# A nanobody against a putative sugar diacid recognition domain

The starting design is a nanobody (VHH) that sits against its target with CDR2, CDR3 and part of its framework. The target is a putative sugar diacid recognition domain-containing protein from Bacillales, possibly just one domain of it.

Target sequence: MHITEELAYPIIEKLKTIVHYNINIMNESGVIVASTDSTRINQVHEGALYVLKQKSSLIIFENDLDKYHGSKEGINLPIEFMGEIIGVVGVTGSPWNWISL

Starting design: EVQLVESGGGLVQPGGSLRLSCAASGYTFSDLAFGWYRQAPGKGREFVAAITNIGSTAYADSVKGRFTISRDNSKNTVYLQMNSLRAEDTAVYYCAALDLRNIANLYWGQGTQVTVSS

The predicted pose of the binder on its target:
């Protein structure tokens, strides 16, 4: 199963109603295939590689940025479909602001 | 599911110290990220400190250098060491846990009162 632009942009539109931060969608190879910041499309997101391998969300703070190249402060979450992780969604910005929603 | 119980609050003089504890149960502790939030009367809930499952920490600017968040995985407990307390730190302190395998699941404790009397 591949995450495509057709699948990714509806996810972005839903999340934009909840948060006011940039949103990235990464495919199963950790490559950004959709973003609210078009300059990031087609880049590898090393935080997404962690999520895909560990099958768990990753919270990235400012002090972690040198560990996860292509990442920014925020949270990265697996996208599941029928029990399989098909991609990663990332929300850029302080993760604790949107937790309190 | 996840249950969080805060303790360690109380009355303390300015410049004093307290250590808050948050005991977590009902889920795999190592899959949780934790935060401390506080709410003073008439104010919104404010971020204080956070610790991830991999041990990374973040602090609100107002508490940097005075407060330290830590976790003890063997005791399923998160701590907030609060030093150099000020009247402005008076609030109910809440522990929060985020399930990193399902981030729609955010859990809150009932809170513990911290009062710093000037």
């Amino acid at each position: 199963m591949h995450i495509t632009e057709e699948l990714a942009y509806p996810i972005i539109e839903k999340l934009k109603t909840i948060v006011h931060y940039n949103i990235n969608i990464m495919n199963e190879s950790g490559v950004i295939v959709a973003s609210t910041d078009s300059t990031r499309i087609n880049q590898v997101h090393e935080g997404a590689l962690y999520v895909l391998k560990q099958k768990s969300s990753l919270i990235i703070f400012e002090n972690d940025l040198d560990k996860y190249h292509g990442s920014k402060e925020g949270i990265n979450l697996p996208i599941e479909f029928m029990g399989e992780i098909i991609g990663v969604v990332g929300v850029t910005g302080s993760p604790w602001n949107w937790i309190s929603l | 599911e996840v249950q969080l119980v805060e303790s360690g609050g109380g009355l303390v003089q300015p410049g004093g110290s307290l250590r808050l504890s948050c005991a977590a149960s009902g889920y795999t502790f190592s899959d949780l990220a934790f935060g401390w939030y506080r709410q003073a009367p008439g104010k919104g809930r404010e971020f204080v400190a956070a610790i991830t499952n991999i041990g990374s920490t973040a602090y609100a600017d107002s508490v940097k250098g005075r407060f330290t968040i830590s976790r003890d995985n063997s005791k399923n407990t998160v701590y907030l060491q609060m030093n150099s307390l000020r009247a402005e730190d008076t609030a109910v302190y809440y522990c929060a846990a985020l399930d990193l395998r399902n981030i729609a699941n955010l859990y809150w404790g009932q809170g513990t009162q911290v009062t710093v009397s000037s």

Residues are numbered sequentially along each chain, not by an antibody scheme. The binder's framework residues Y37 and F47 lie against target W96, and Y37 hydrogen-bonds to its backbone. In CDR2, A50 also meets target W96, while T52, S56 and A58 gather around target F61, and binder S56 hydrogen-bonds to target D64. In CDR3, L100 pairs backbone to backbone with target S57, flanked by L98 on target I99 and R101 at the backbone of target K55.

All structures here are computed, so every effect on binding is a prediction rather than a measurement. Each variant is made from the current lead and compared with it, beginning with the starting design.

## CDR1 and CDR2 around target F61 and W96

What happens with F34→L in CDR1 and A58→P in CDR2?

Result: The modelled interaction gets much weaker. Binder F34 only grazes target W96 and A58 rests on target F61, but the variant has no reliable pose to compare. Proline may disturb the local backbone, although the pair does not separate its effect from that of the leucine.

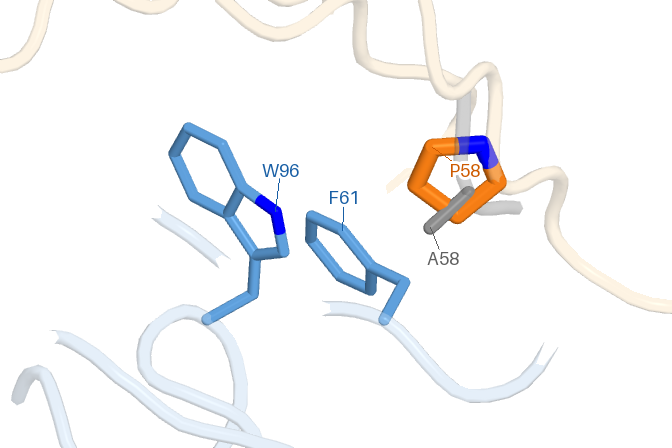
A58→P near target F61 and W96, with the old side chain gray, the new one orange and target residues blue. In every panel, a dashed line is a polar contact in that particular model; the text counts only contacts that most of the models share.

What does A58→L do by itself?

Result: The modelled interaction is essentially unchanged, and the starting design remains the current lead. Leucine keeps the contact with target F61 and also reaches target W96. There seems to be room for a longer side chain, but little reward for nonpolar bulk alone.

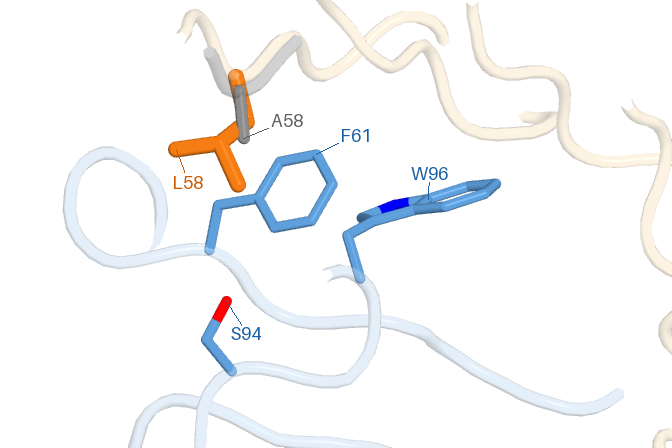
A58→L beside target F61, S94 and W96.

How does CDR2 respond to A50→P with S56→T?

Result: A much weaker modelled interaction follows. In the current lead, A50 touches target W96, and S56 meets target F61 and D64; the variant cannot be placed with confidence. Proline removes a backbone hydrogen-bond donor and threonine adds a methyl beside the hydroxyl, so either could upset the fit.

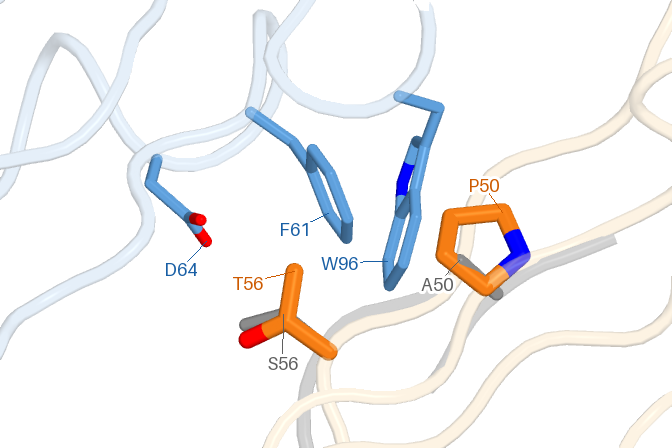
S56→T and A50→P laid onto the earlier design's pose, with target F61, D64 and W96.

What comes of G35→F in CDR1 and A104→S in CDR3?

Result: The modelled interaction gets stronger, and both substitutions pass into the current lead. Where glycine only brushes target W96, the phenylalanine ring lies against target I99, and binder A50 gains contact with target F61. Binder position 104 has no steady contact before or after. Filling nonpolar space with F35 is the likelier explanation, though it is not tested alone.

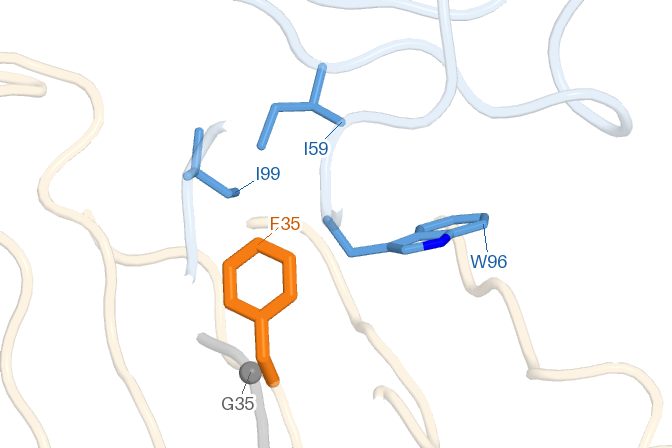
G35→F among target I59, W96 and I99.

How does A58→V fare?

Result: It makes the modelled interaction much weaker. Binder A58 now lies against target F61 and W96, and with valine no dependable pose emerges. Since leucine is tolerated in the starting design, size is probably not the issue; valine's branching right beside the backbone may crowd these rings.

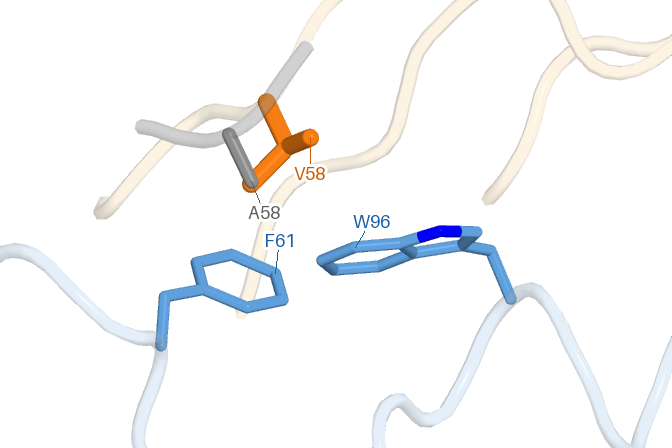
A58→V next to target F61 and W96.

What about N53→W together with S56→R in CDR2?

Result: The modelled interaction weakens sharply. Binder N53 hardly reaches target Y50, while binder S56 sits on target F61 and hydrogen-bonds to target D64. Arginine could in principle pair with that aspartate, but both replacements are far bulkier, and without a trustworthy pose crowding remains a guess.

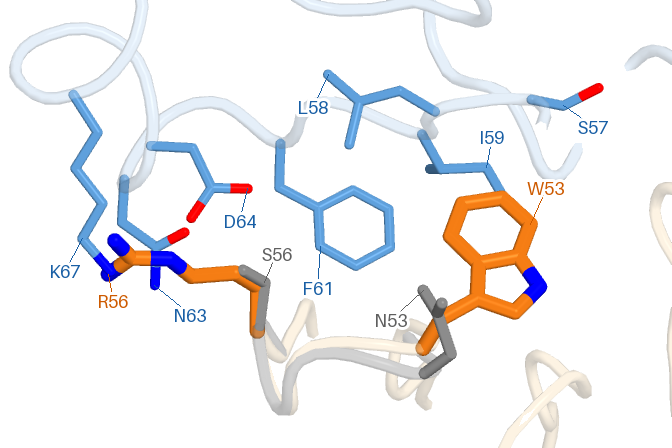
S56→R and N53→W laid onto the earlier design's pose, near target S57, I59, F61 and D64.

What is the effect of F35→L with A58→P?

Result: This pair leaves the modelled interaction much weaker. It replaces the ring on target I99 and the alanine on target F61 and W96, and the resulting placement is too uncertain to interpret. Both variants containing A58→P fare badly, which casts suspicion on proline without isolating it.

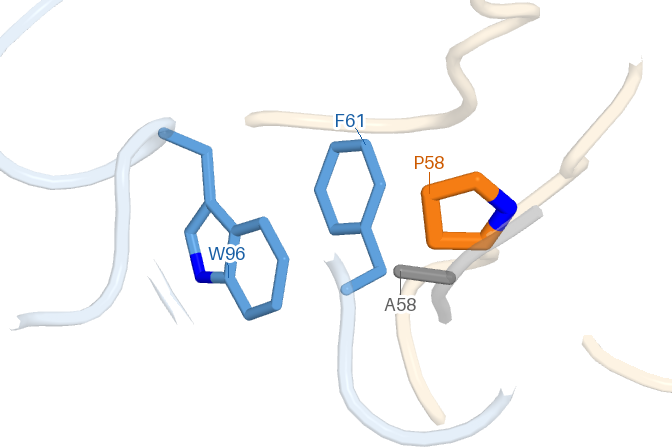
A58→P alongside target F61 and W96.

And what does A58→K do?

Result: The modelled interaction grows stronger, and K58 joins the current lead. Lysine keeps the contact with target F61 and adds a salt bridge to target E73, while binder F35 shifts from target I99 to W96. An unbranched chain with a positive tip seems well suited to passing an aromatic ring and reaching the acid beyond.

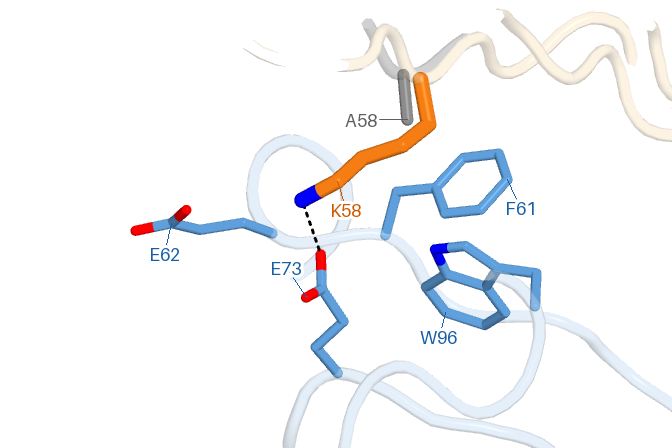
A58→K with target F61, E62, E73 and W96.

## The loop edges and target Q54 to S57

What follows from L32→Y in CDR1 and G55→D in CDR2?

Result: The modelled interaction becomes stronger, so the current lead takes both substitutions. Neither position makes steady contact with the target, before or after. Binder I54 gains contact with target Y68, and binder S56 comes off target F61. The loops may settle differently, but direct contacts do not explain the gain.

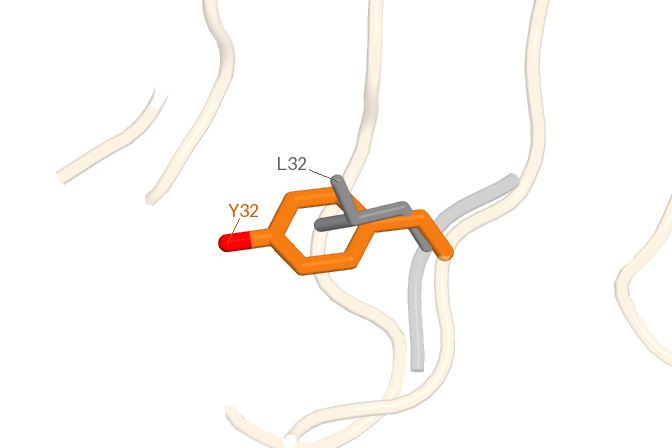
L32→Y, with no target residue near enough to be drawn.

How do F35→L and the CDR3 substitution R101→T work together?

Result: Together they make the modelled interaction weaker. In the current lead, F35 spans target W96 and I99, whereas leucine only skims W96. Threonine gives up arginine's hydrogen bonds to the backbone of target Q54 and K55 and scarcely meets target S56. Either loss could contribute, even though binder S56 returns to target F61.

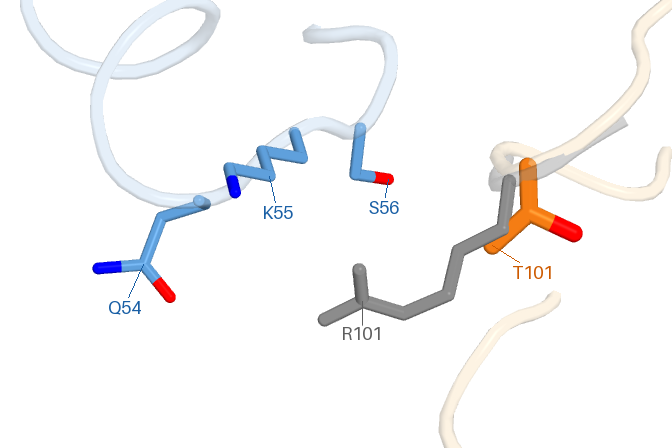
R101→T near target Q54, K55 and S56.

What if N53→W is paired with R101→W?

Result: The modelled interaction is much weaker. Binder W53 gains contact with target S57 and I59, including a hydrogen bond to the S57 backbone. Binder W101 still lies on target S56 but lacks arginine's hydrogen bonds. Meanwhile, binder L100 loses its bond to target S56 and its backbone pairing with target S57, and binder I54 leaves target Y68. The large rings may gain their contacts at the cost of displacing CDR3.

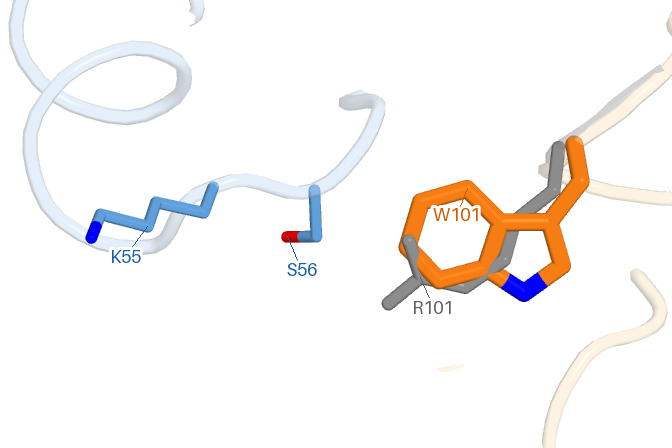
R101→W beside target K55 and S56, with the old binder laid onto the new pose.

## CDR2 and the base of CDR3

What changes with K58→Y?

Result: The modelled interaction gets far weaker. Tyrosine stays on target F61 but loses lysine's salt bridge to target E73 and its contact with target W96; binder I54 also parts from target Y68. This single substitution supports the idea that lysine's charge and flexible reach matter more than aromatic surface here.

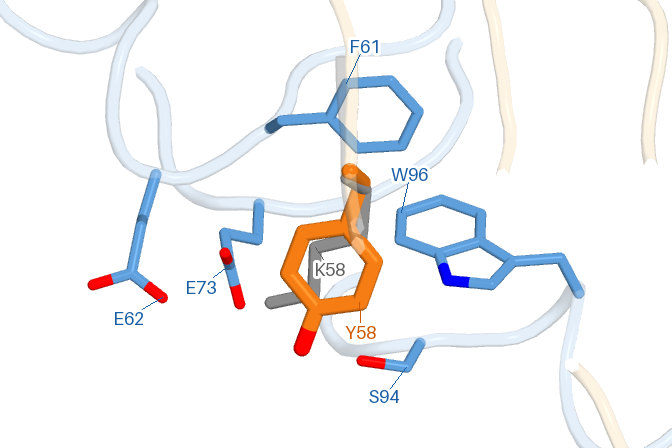
K58→Y among target F61, E62, E73, S94 and W96.

Where do T57→S in CDR2 and L98→G in CDR3 take the design?

Result: They give a much weaker modelled interaction. Either side chain at binder position 57 just brushes target F61 and N63. Glycine loses leucine's light touch on target I59 and I99, and binder R101 lets go of target Q54, K55 and S56. Glycine may loosen CDR3 as a whole, although the serine could share the blame.

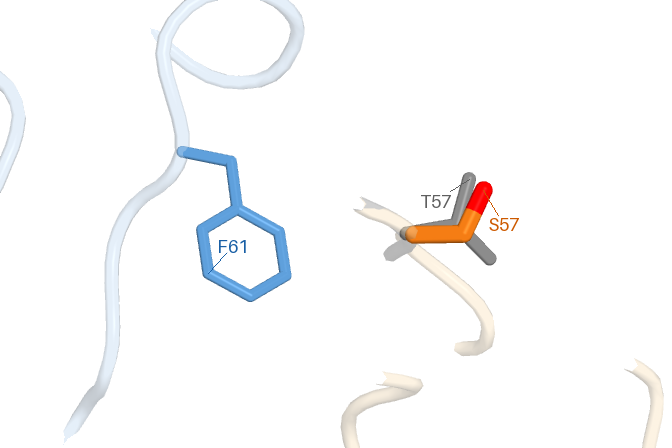
T57→S next to target F61.

How does L98→I compare?

Result: The modelled interaction holds about steady, and the current lead keeps L98. Isoleucine makes no lasting target contact, binder I54 leaves target Y68, and binder W108 leaves target S100. Leucine's faint contacts thus seem dispensable, and a bulky side chain here may serve mainly to support the loop.

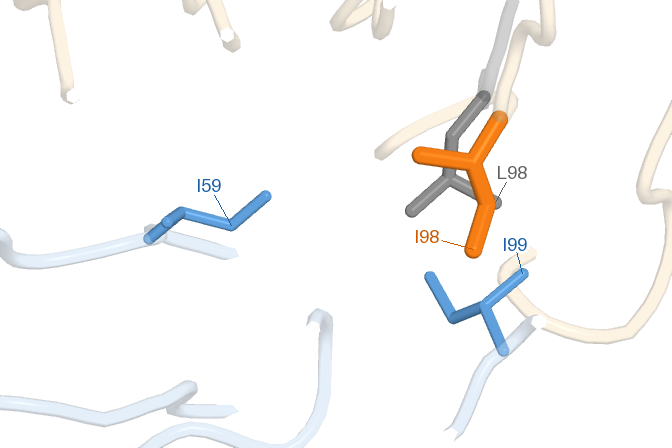
L98→I near target I59 and I99.

What do the neighbouring substitutions S56→Y and T57→L do?

Result: The modelled interaction turns much weaker. Binder S56 hydrogen-bonds to target D64, and T57 lightly touches target F61 and N63; with the larger pair there is no convincing pose. Every variant replacing binder S56 fares badly, suggesting a preference for a small polar residue, but each carries a second substitution.

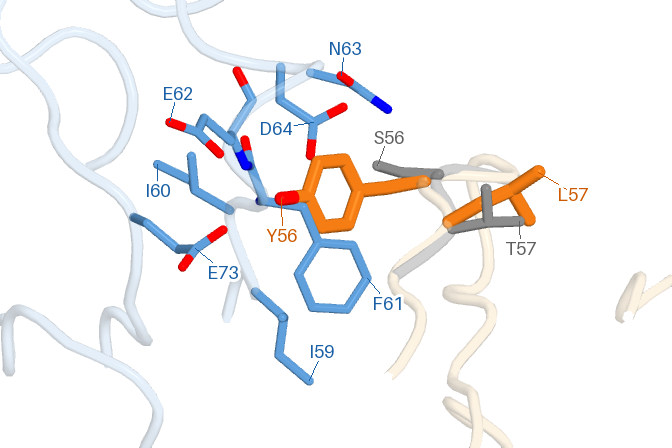
S56→Y and T57→L laid onto the earlier design's pose, near target F61, N63, D64 and E73.

What does T52→K bring to CDR2?

Result: The modelled interaction weakens. Threonine rests on target I59 and F61. Lysine keeps I59, hydrogen-bonds to its backbone and forms a salt bridge with target D64, but gives up F61. Binder D55 and K58 gain polar contacts with target N63 and E62, respectively.

Against that, binder I54 comes off target Y68, L100 no longer packs against target S57, and R101 loses its bond to target K55. The new polar contacts, which must compete with water, apparently do not repay the disturbed fit.

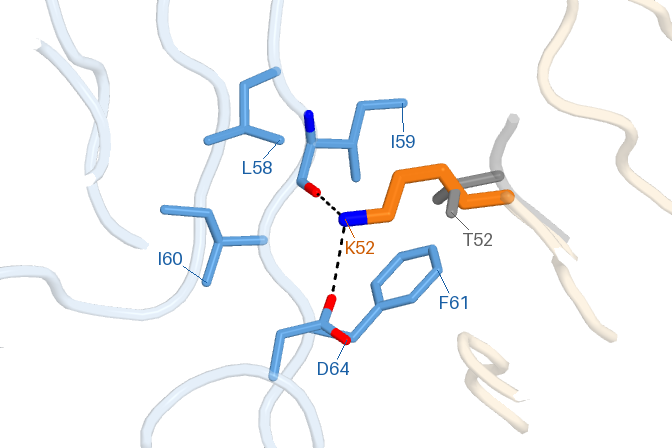
T52→K beside target I59, F61 and D64.

## The side chains of CDR3

What happens with R101→V alone?

Result: The modelled interaction stays about the same, and valine is not carried forward. It loses the hydrogen bonds to target Q54 and K55 and only grazes target K55 and S56. Binder I103 gains target S57, while binder I54 and W108 lose target Y68 and S100, respectively. Arginine's bonds therefore look replaceable, which hints that the accompanying substitutions, or tryptophan's bulk, account for the earlier losses involving this position.

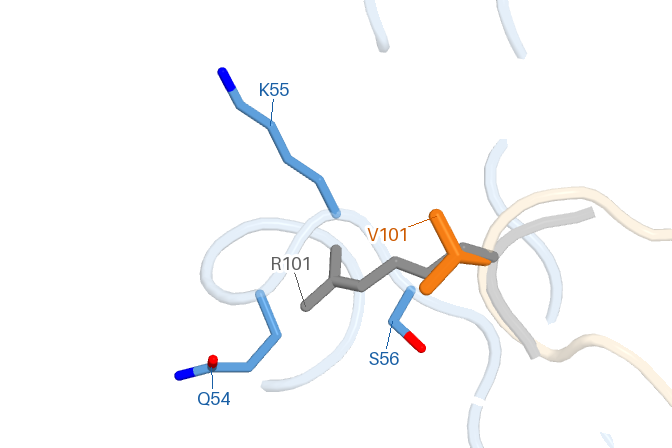
R101→V with target Q54, K55 and S56.

How does the design respond to L98→I with I103→T?

Result: There is little change in the modelled interaction, and the current lead stands. Binder I98 just reaches target I99, and T103 keeps isoleucine's contact with target L77, perhaps because the two share a branched shape. Binder I54 leaves target Y68, and L100 loses a hydrogen bond to target S57, but its backbone-to-backbone pairing survives.

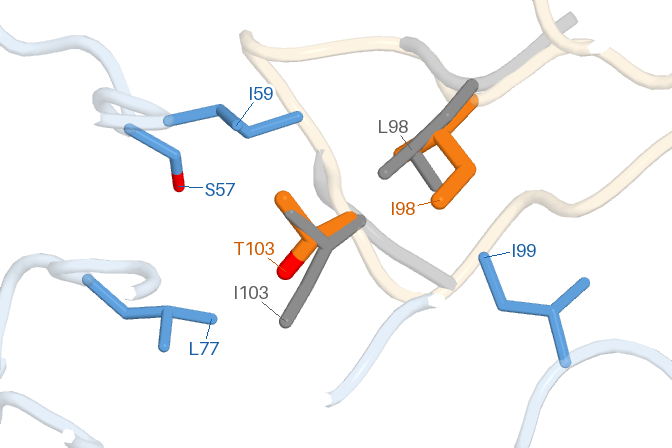
I103→T and L98→I near target S57, I59, L77 and I99.

## The whole interface

The best design overall carries L32→Y, G35→F, G55→D, A58→K and A104→S. Its modelled interaction is much stronger than that of the starting design, and its interface is predicted with moderate confidence.

Final design: EVQLVESGGGLVQPGGSLRLSCAASGYTFSDYAFFWYRQAPGKGREFVAAITNIDSTKYADSVKGRFTISRDNSKNTVYLQMNSLRAEDTAVYYCAALDLRNISNLYWGQGTQVTVSS

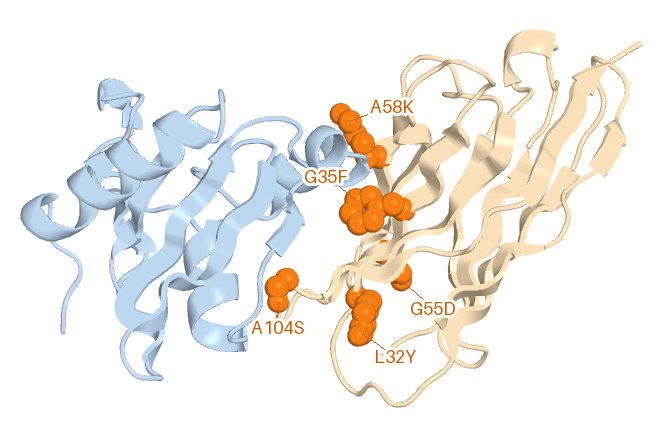
The final complex, with the target pale blue, the binder pale orange and side chains that differ from the start as orange spheres.

What does this target want from a binder?

The predictions favor nonpolar cover for target W96 and I99, supplied by binder F35, F47, L106 and W108, with Y37 hydrogen-bonding to the backbone of target W96. An aromatic ring at binder position 35 looks useful, though the evidence comes from paired substitutions. Around target F61, they favor compact residues at binder positions 50, 52 and 56, with the serine reaching target D64. The clearest preference is for a long, positive side chain at position 58, where lysine lies across target F61 and W96 and pairs with target E73.

In CDR3, the predictions favor keeping the backbone of L100 paired with target S57 and a substantial aliphatic residue at position 98, while positions 101 and 103 allow some latitude. They argue against valine or tyrosine at binder position 58 and lysine at 52. Less certainly, because these come only in pairs, they also argue against proline at 50 or 58, glycine at 98, and bulky residues at 53 or 56.